Substitutions in an antibody against a Prevotella cupin protein

The target was a WbuC family cupin fold metalloprotein from Prevotella denticola, or possibly one domain of it. The site spanned several strands and adjoining loops, mixing hydrophobic side chains with an acidic stretch. All structures and binding effects described here were computed, and none was measured.

Target sequence: MNPCQSLLNVLESGTIVPIHRHTHTAETYILLRGKFRMFFYNDNKDIAEEEVLDVNEGNYGTHIPIGVWHSMEVRGTLLFSK

Starting antibody Fv: VH: QVQLVQSGAEVKKPGSSVKVSCKASGGTLYVYSISWVRQAPGQGLEWMGWIRQFDGATNYAQKFQGRVIITADESSNTAYMELNSLKSEDTAVYYCAKPGFPQGPNGRRRRTDALGIWGQGTMVTVSS VL: DIVLTQTPLSLPVSLGDQASISCRSSQSLLDSDGDNLLHWYLQKPGQSPKLLIYKASNRFSGVPDRFSGSGSGTDFTLKISRVEAEDLGVYFCSQNLERHTYTFGAGTKLELK

Predicted starting complex, target first:
Amino acid sequence: MNPCQSLLNVLESGTIVPIHRHTHTAETYILLRGKFRMFFYNDNKDIAEEEVLDVNEGNYGTHIPIGVWHSMEVRGTLLFSK
Amino acid sequence: QVQLVQSGAEVKKPGSSVKVSCKASGGTLYVYSISWVRQAPGQGLEWMGWIRQFDGATNYAQKFQGRVIITADESSNTAYMELNSLKSEDTAVYYCAKPGFPQGPNGRRRRTDALGIWGQGTMVTVSS
Amino acid sequence: DIVLTQTPLSLPVSLGDQASISCRSSQSLLDSDGDNLLHWYLQKPGQSPKLLIYKASNRFSGVPDRFSGSGSGTDFTLKISRVEAEDLGVYFCSQNLERHTYTFGAGTKLELK
């Protein structure tokens, strides 16, 4: 029983999340196993930056600011919270 | 890193069409713009156009407008360049290429705005 | 239409020489973010072009530090501090000021005397 609860969400291996943004929330992602690739886009829809998380390389988490265009390629188990 | 492997050499007659494939391994093409660049024998490099897979946007060099069609197939992770109404001056090696994203110190890779990864090239010969 | 003019078109060298290649643009390549969208490629015989320098002065992954790029606006230079046999080939400058459109210089052939 939690008096104030944030829900954790799970993305499983093989998930491809298309380009989108959240205008009111930021998100934090934690990789539990495998690999995770995040793509960040500028306002012209050009990919500007990418980030690879790999638990075998010691890279476990990333943060998406409010309003930033992004997409994801999940090759592992990923938790996220808004 | 993504690697780009292109289809094999082709010999074509004037007036025909050619379609060259560019298959990626080691990651998806879906998020990148994929450019096509050609090089006639003994000549320089000539950019033909690009496709951005996720929204299907294309941009063609003015010289090739109306003759070039660049497409992509997400399920096969492959981009294609089709050149129609071939002439002898279309004899060239055709390359696919994508932007480079060198690794930074914190695991982030930032776009170079340059073509950092190139396919091996596909020779297309147009002769009677 | 942005035109890139490379000089020289042919550059004979001895191994160990310094080499300098110029690329001049018909208009400024400085974008609104302060980046010069001018890039350098090497094409060795029988090979695909390889990116050497991006945004005027940044070495791409795996490029030896004997390669350096400089310049801004319309005038750009690629320097090789000590030419090695593996550096022989054709050097192209390229621009993509509008990010979605590329043009290339005519190339500079670096070859043995």

Residues are numbered sequentially along each chain, without an antibody numbering scheme. Each step was made on the current lead, initially the starting antibody, and compared with it.

The first step changed heavy-chain Tyr32 to Met and Arg52 to Leu. The tyrosine had rested against target Ile47 and hydrogen-bonded to Glu50, while the arginine formed a salt bridge with target Asp46. The calculation disfavored the pair, and it was dropped. No reliable binding mode emerged, perhaps because neither replacement could supply those polar interactions.

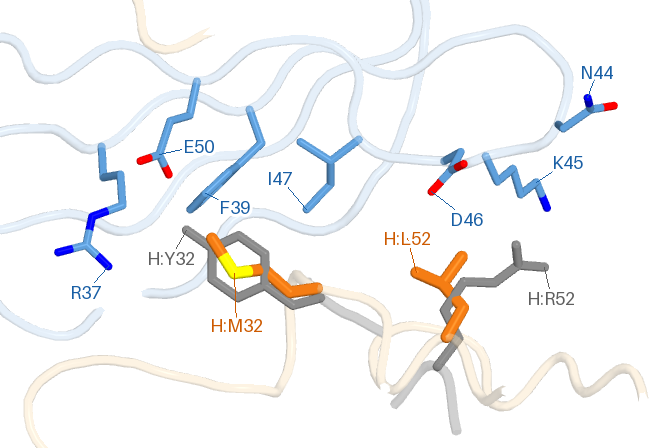
Heavy-chain Tyr32 to Met and Arg52 to Leu near target Asp46, Ile47 and Glu50, with old side chains gray, new ones orange and target residues blue. These views use one predicted model apiece and draw its polar contacts as dashes; the discussion ignores those that don't recur across predictions.

The next step combined heavy-chain Val31 to Trp and Arg111 to Leu with light-chain His100 to Asn. Val31 had nestled against target Phe39, Tyr41 and Ile47; Arg111 had hydrogen-bonded to the target backbone at Ile47 and Ala48; His100 had no lasting contact. The set was predicted to be deleterious and was discarded. The antibody could not be placed with confidence, possibly because tryptophan crowded a space suited to valine.

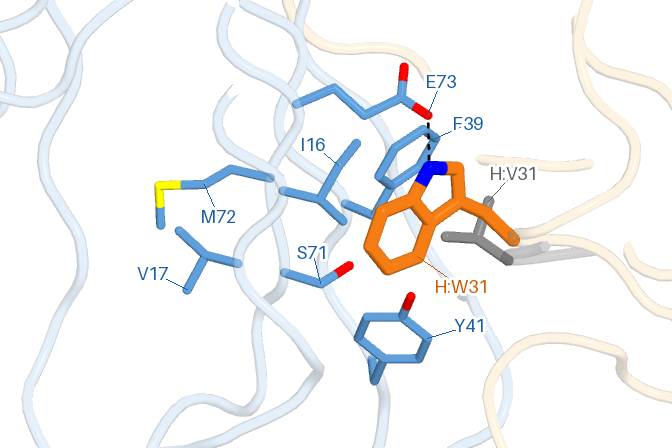
Heavy-chain Val31 to Trp near target Ile16, Phe39 and Tyr41.

Heavy-chain Phe101 to Leu was then tried with Arg108 to Gly. Phe101 had lain against target Ile47 and Glu50. Arg108 had touched target Phe40, formed salt bridges with Glu49 and Glu51, and hydrogen-bonded to Thr62. This variant was disfavored by the calculation and not kept. Its placement was uncertain, but glycine could replace none of the arginine's side-chain interactions, a plausible cost.

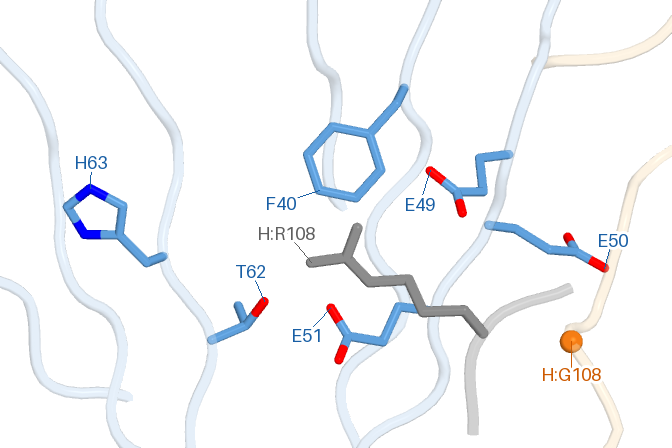
Heavy-chain Arg108 to Gly, laid onto the earlier pose, near target Phe40, Glu49, Glu51 and Thr62.

Another step changed heavy-chain Tyr32 to Ser and Phe101 to Trp, altering two aromatic residues that had met target Ile47 and Glu50. The prediction was deleterious, so the current lead stood. No dependable complex was modelled; serine may have been too short or tryptophan too bulky.

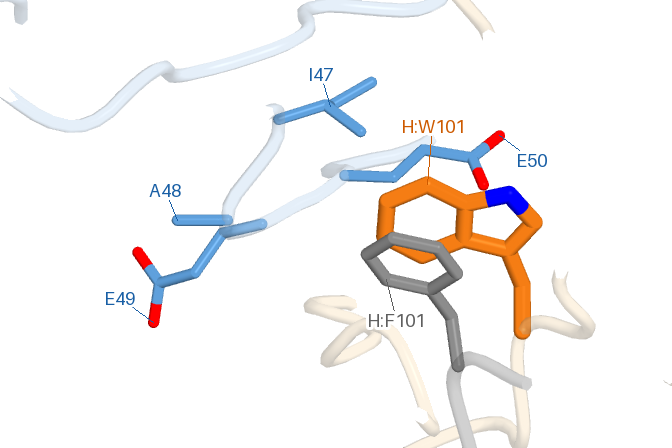
Heavy-chain Phe101 to Trp beside target Ile47 through Glu50.

Heavy-chain Asp55 to Lys and Arg110 to Lys came next, with light-chain His100 to Tyr. Only Arg110 had held a steady contact, a salt bridge with target Glu49. The combination was predicted to be neutral and was not adopted. The antibody took a different pose, in which Lys55 reached target Phe40, paired with Glu51 and hydrogen-bonded to Thr62 and the His63 backbone, while Lys110 and Tyr100 only grazed the target. Lys55 occupied much the same patch as Arg108 had, suggesting that it attracts a positive side chain.

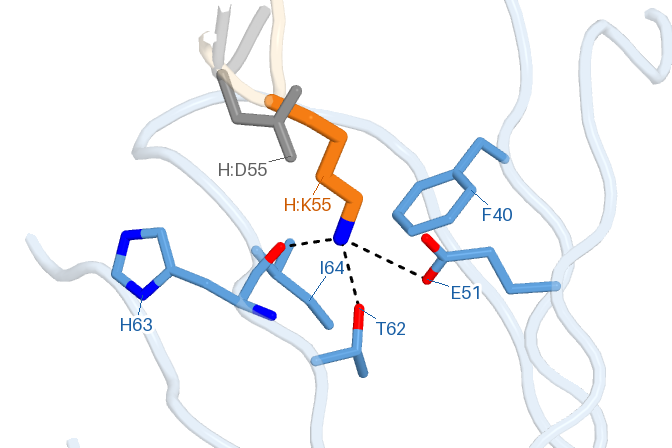
Heavy-chain Asp55 to Lys, with the old antibody laid onto the new pose, near target Phe40, Glu51, Thr62 and His63.

The following step changed heavy-chain Tyr32 to His, Phe101 to Lys and Arg109 to Asn. Both aromatics had contacted target Ile47 and Glu50, and Arg109 had made a backbone hydrogen bond with Glu50 while lying near the like-charged target Arg37. The calculation disfavored the set, which was abandoned. With no trustworthy pose, poorer hydrophobic cover of Ile47 was only a possible explanation.

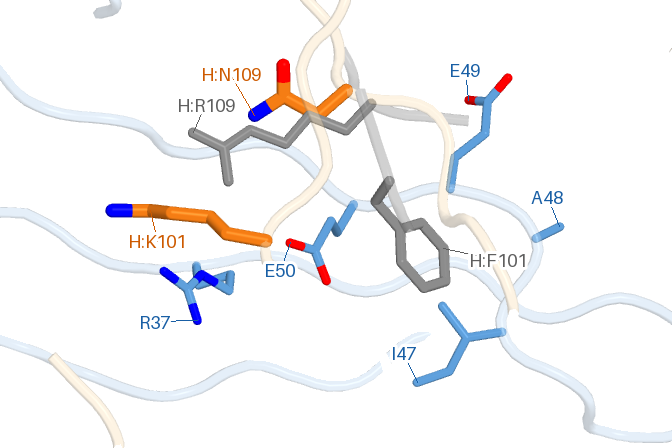
Heavy-chain Arg109 to Asn and Phe101 to Lys near target Arg37, Ile47 and Glu50.

Heavy-chain Tyr32 to Arg and Arg108 to Trp then replaced, respectively, a partner of target Ile47 and Glu50 and a partner of Glu49 and Glu51. Predicted to be deleterious, these substitutions were also left behind. The binding mode was unresolved, though tryptophan would offer the glutamates no countercharge.

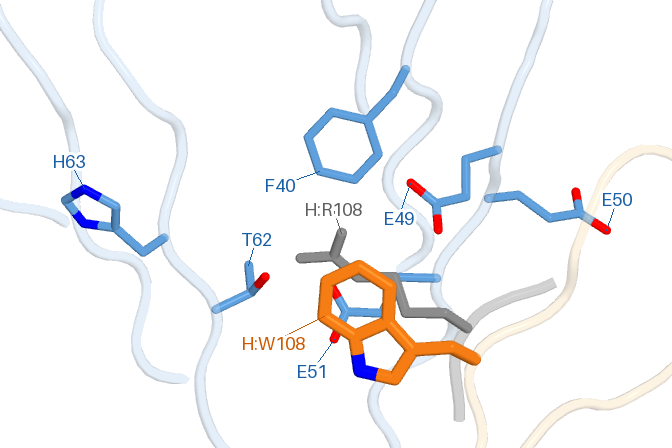
Heavy-chain Arg108 to Trp, laid onto the earlier pose, near target Phe40, Glu49 and Glu51.

Next came heavy-chain Thr28 to Ser and Phe54 to His. Thr28 had brushed target Glu73, and Phe54 had leaned on target Ile19, Tyr41 and Lys45. The calculation favored this pair, and it became the current lead. Ser28 lightly touched Ile16 and Glu73. His54 stayed against Ile19 and Lys45 and added a hydrogen bond to the Lys45 backbone, while heavy-chain Arg109 no longer sat close to target Arg37. The new bond and reduced repulsion may both have helped.

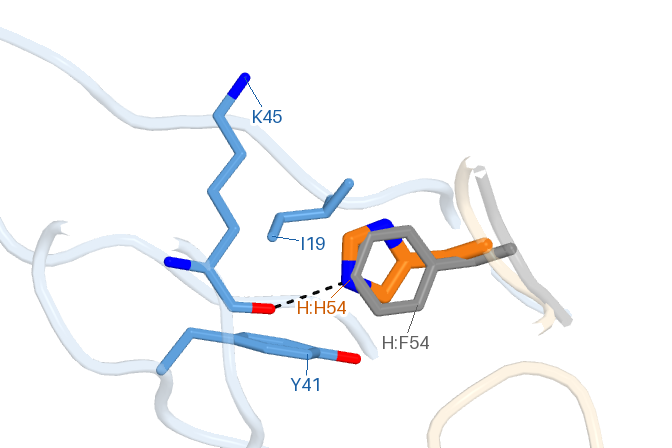
Heavy-chain Phe54 to His beside target Ile19, Tyr41 and Lys45.

On this lead, heavy-chain Tyr32 to Phe was paired with Arg108 to Lys. Tyr32 had been hydrogen-bonding to target Arg37 and Glu50, and Arg108 had met target Phe40 and bridged Glu49 and Glu51. Though conservative, the pair was predicted to be deleterious and was rejected. No convincing pose remained, hinting that the tyrosine hydroxyl, the arginine's broad guanidinium group or both mattered.

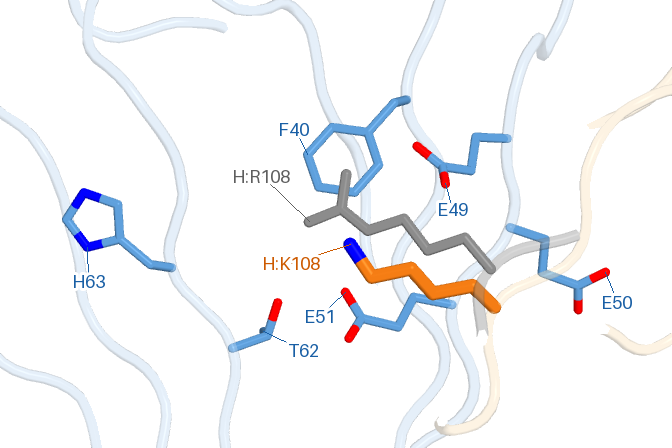
Heavy-chain Arg108 to Lys near target Phe40, Glu49, Glu51 and Thr62.

The next step made heavy-chain Val31 to Pro and Arg109 to Lys. Val31 had sat against target Phe39 and Tyr41, and Arg109 against target Glu50, sharing a backbone hydrogen bond with it. The calculation strongly favored the result, which took over as the current lead. Both new residues kept the same contacts, so these did not explain the gain. Proline may have stiffened its loop in a suitable shape, but neither substitution was tested alone.

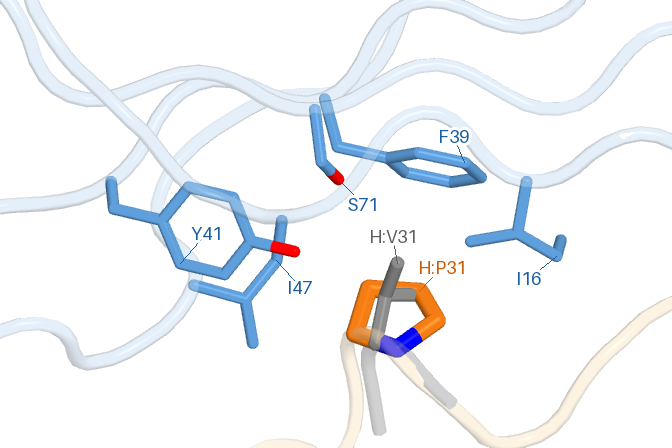
Heavy-chain Val31 to Pro near target Phe39, Tyr41 and Ile47.

Heavy-chain Gly104 to Ile, Pro105 to Ser and Lys109 to Arg followed. Of the old residues, only Lys109 had steadily engaged the target, at Glu50. The set was predicted to be strongly deleterious and was not retained. Ile104 and Ser105 made no steady contact, and Arg109 lost the backbone bond, merely skimming Glu49. Heavy-chain Ser28 also lost a backbone bond to target Glu73, and Pro31 left Tyr41, suggesting a disturbance across the interface.

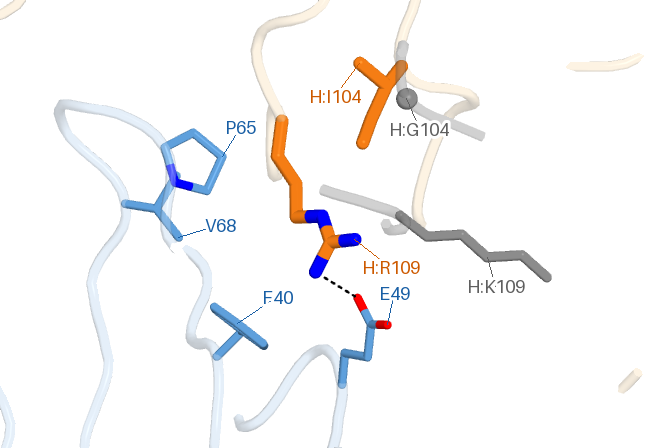
Heavy-chain Lys109 to Arg and Gly104 to Ile, with the old antibody laid onto the new pose, near target Phe40 and Glu49.

Heavy-chain Gln103 to Glu was then combined with Gly104 to Ile, at positions that had lacked steady target contact. The predicted effect was neutral, leaving the current lead unchanged. Glu103 stayed clear and Ile104 only brushed target Glu49, consistent with these positions lying at the edge of the interface.

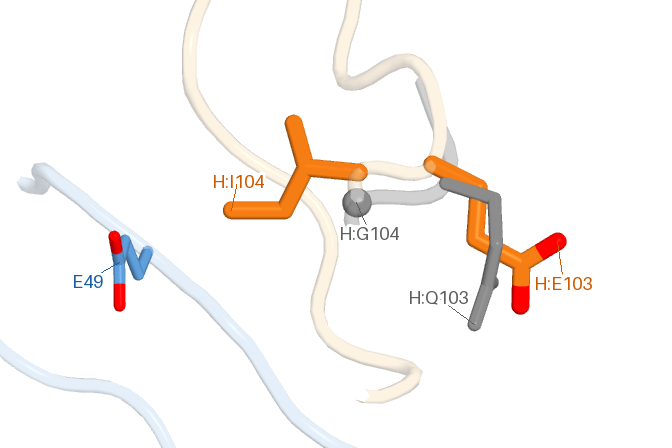
Heavy-chain Gly104 to Ile and Gln103 to Glu near target Glu49.

Another step brought heavy-chain Ser28 to Thr, Pro105 to Ser and Gly107 to Ala. Ser28 had made a backbone hydrogen bond to target Glu73, Pro105 had no steady partner, and Gly107 had grazed target Glu51. This trio was predicted to be beneficial and became the current lead. Thr28 kept the bond and settled against Ile16, Phe39 and Glu73, Ser105 remained free, and Ala107 lightly met Glu50 and Glu51. Heavy-chain Pro31 and Tyr32 gained contact with target Ile47, and Phe101 with Glu49. Closer packing apparently outweighed losing the Arg108 salt bridge to Glu49 and the Lys109 packing against Glu50.

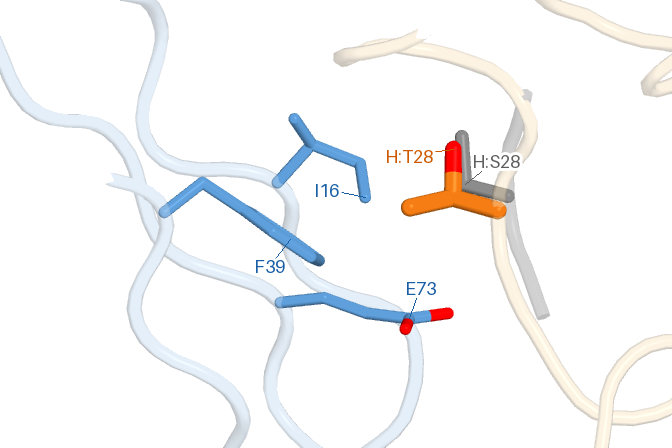
Heavy-chain Ser28 to Thr beside target Ile16, Phe39 and Glu73.

Heavy-chain Gly26 to Ser was next tried with Arg111 to Asp. Gly26 had skimmed target Arg37 and Arg75, while Arg111 had hydrogen-bonded to the target backbone at Ile47 and Ala48. The calculation strongly disfavored the pair, and it was set aside. Ser26 had no lasting contact, and Asp111 held Ala48 but lost the Ile47 bond. Heavy-chain Thr28 also lost its bond to target Glu73, and Tyr32 its contact with Ile47. A negative charge near target Asp46 and Glu49 may have contributed.

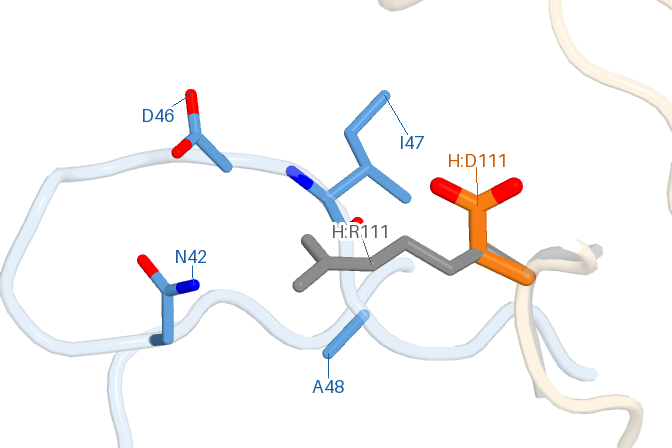
Heavy-chain Arg111 to Asp near target Asn42, Asp46, Ile47 and Ala48.

Heavy-chain Tyr32 to Asn was then joined by Arg52 to Tyr. Tyr32 had engaged target Ile47 and Glu50, and Arg52 had touched target Lys45, bonded to the Asn44 backbone and paired with Asp46. The prediction was strongly deleterious, and the current lead was kept. No credible pose was found, plausibly because both the ring over Ile47 and the charge facing Asp46 were gone.

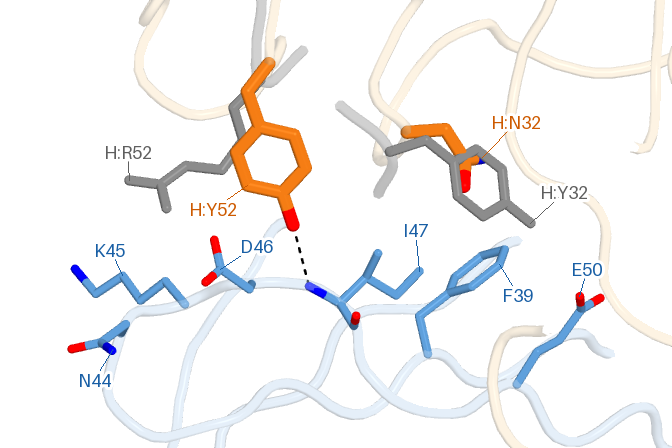
Heavy-chain Arg52 to Tyr and Tyr32 to Asn near target Asn44, Asp46, Ile47 and Glu50.

The best design overall carried heavy-chain Val31 to Pro, Phe54 to His, Pro105 to Ser, Gly107 to Ala and Arg109 to Lys, with Thr28 restored and the light chain unchanged. It was strongly favored over the start by the calculation, although its modelled interface was only moderately certain.

Final antibody Fv: VH: QVQLVQSGAEVKKPGSSVKVSCKASGGTLYPYSISWVRQAPGQGLEWMGWIRQHDGATNYAQKFQGRVIITADESSNTAYMELNSLKSEDTAVYYCAKPGFPQGSNARKRRTDALGIWGQGTMVTVSS VL: DIVLTQTPLSLPVSLGDQASISCRSSQSLLDSDGDNLLHWYLQKPGQSPKLLIYKASNRFSGVPDRFSGSGSGTDFTLKISRVEAEDLGVYFCSQNLERHTYTFGAGTKLELK

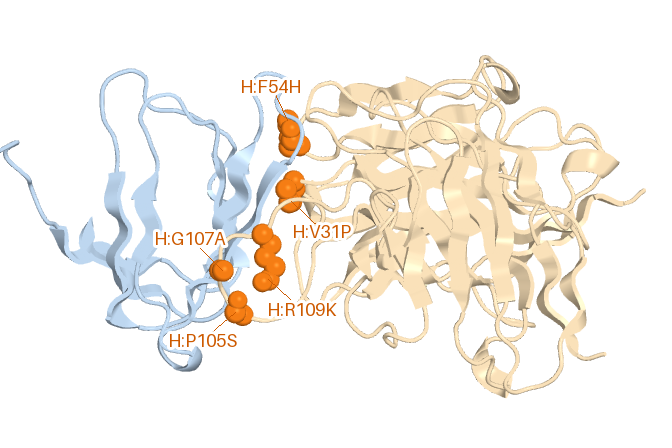
The final complex, with the target pale blue, the antibody pale orange and side chains that differ from the start as orange spheres.

The predictions favored a heavy chain that covered target Ile16, Ile19, Phe39, Tyr41 and Ile47 with compact residues at 28 and 31 and aromatic rings at 30, 32, 54 and 101. Tyr32 and His54 also supplied hydrogen bonds, to target Glu50 and the Lys45 backbone. For the target's acidic residues, they favored heavy-chain Arg52 facing Asp46 and Arg108 facing Glu51, with Lys109 and Arg111 bonding to the backbone at Glu50 and Ala48. Heavy-chain positions 103 to 105 appeared more tolerant. The predictions argued against replacing heavy-chain Tyr32, Arg52, Phe101 or Arg108, enlarging position 31 to tryptophan, or removing the positive charge at 111, though each warning came from substitutions made in combination.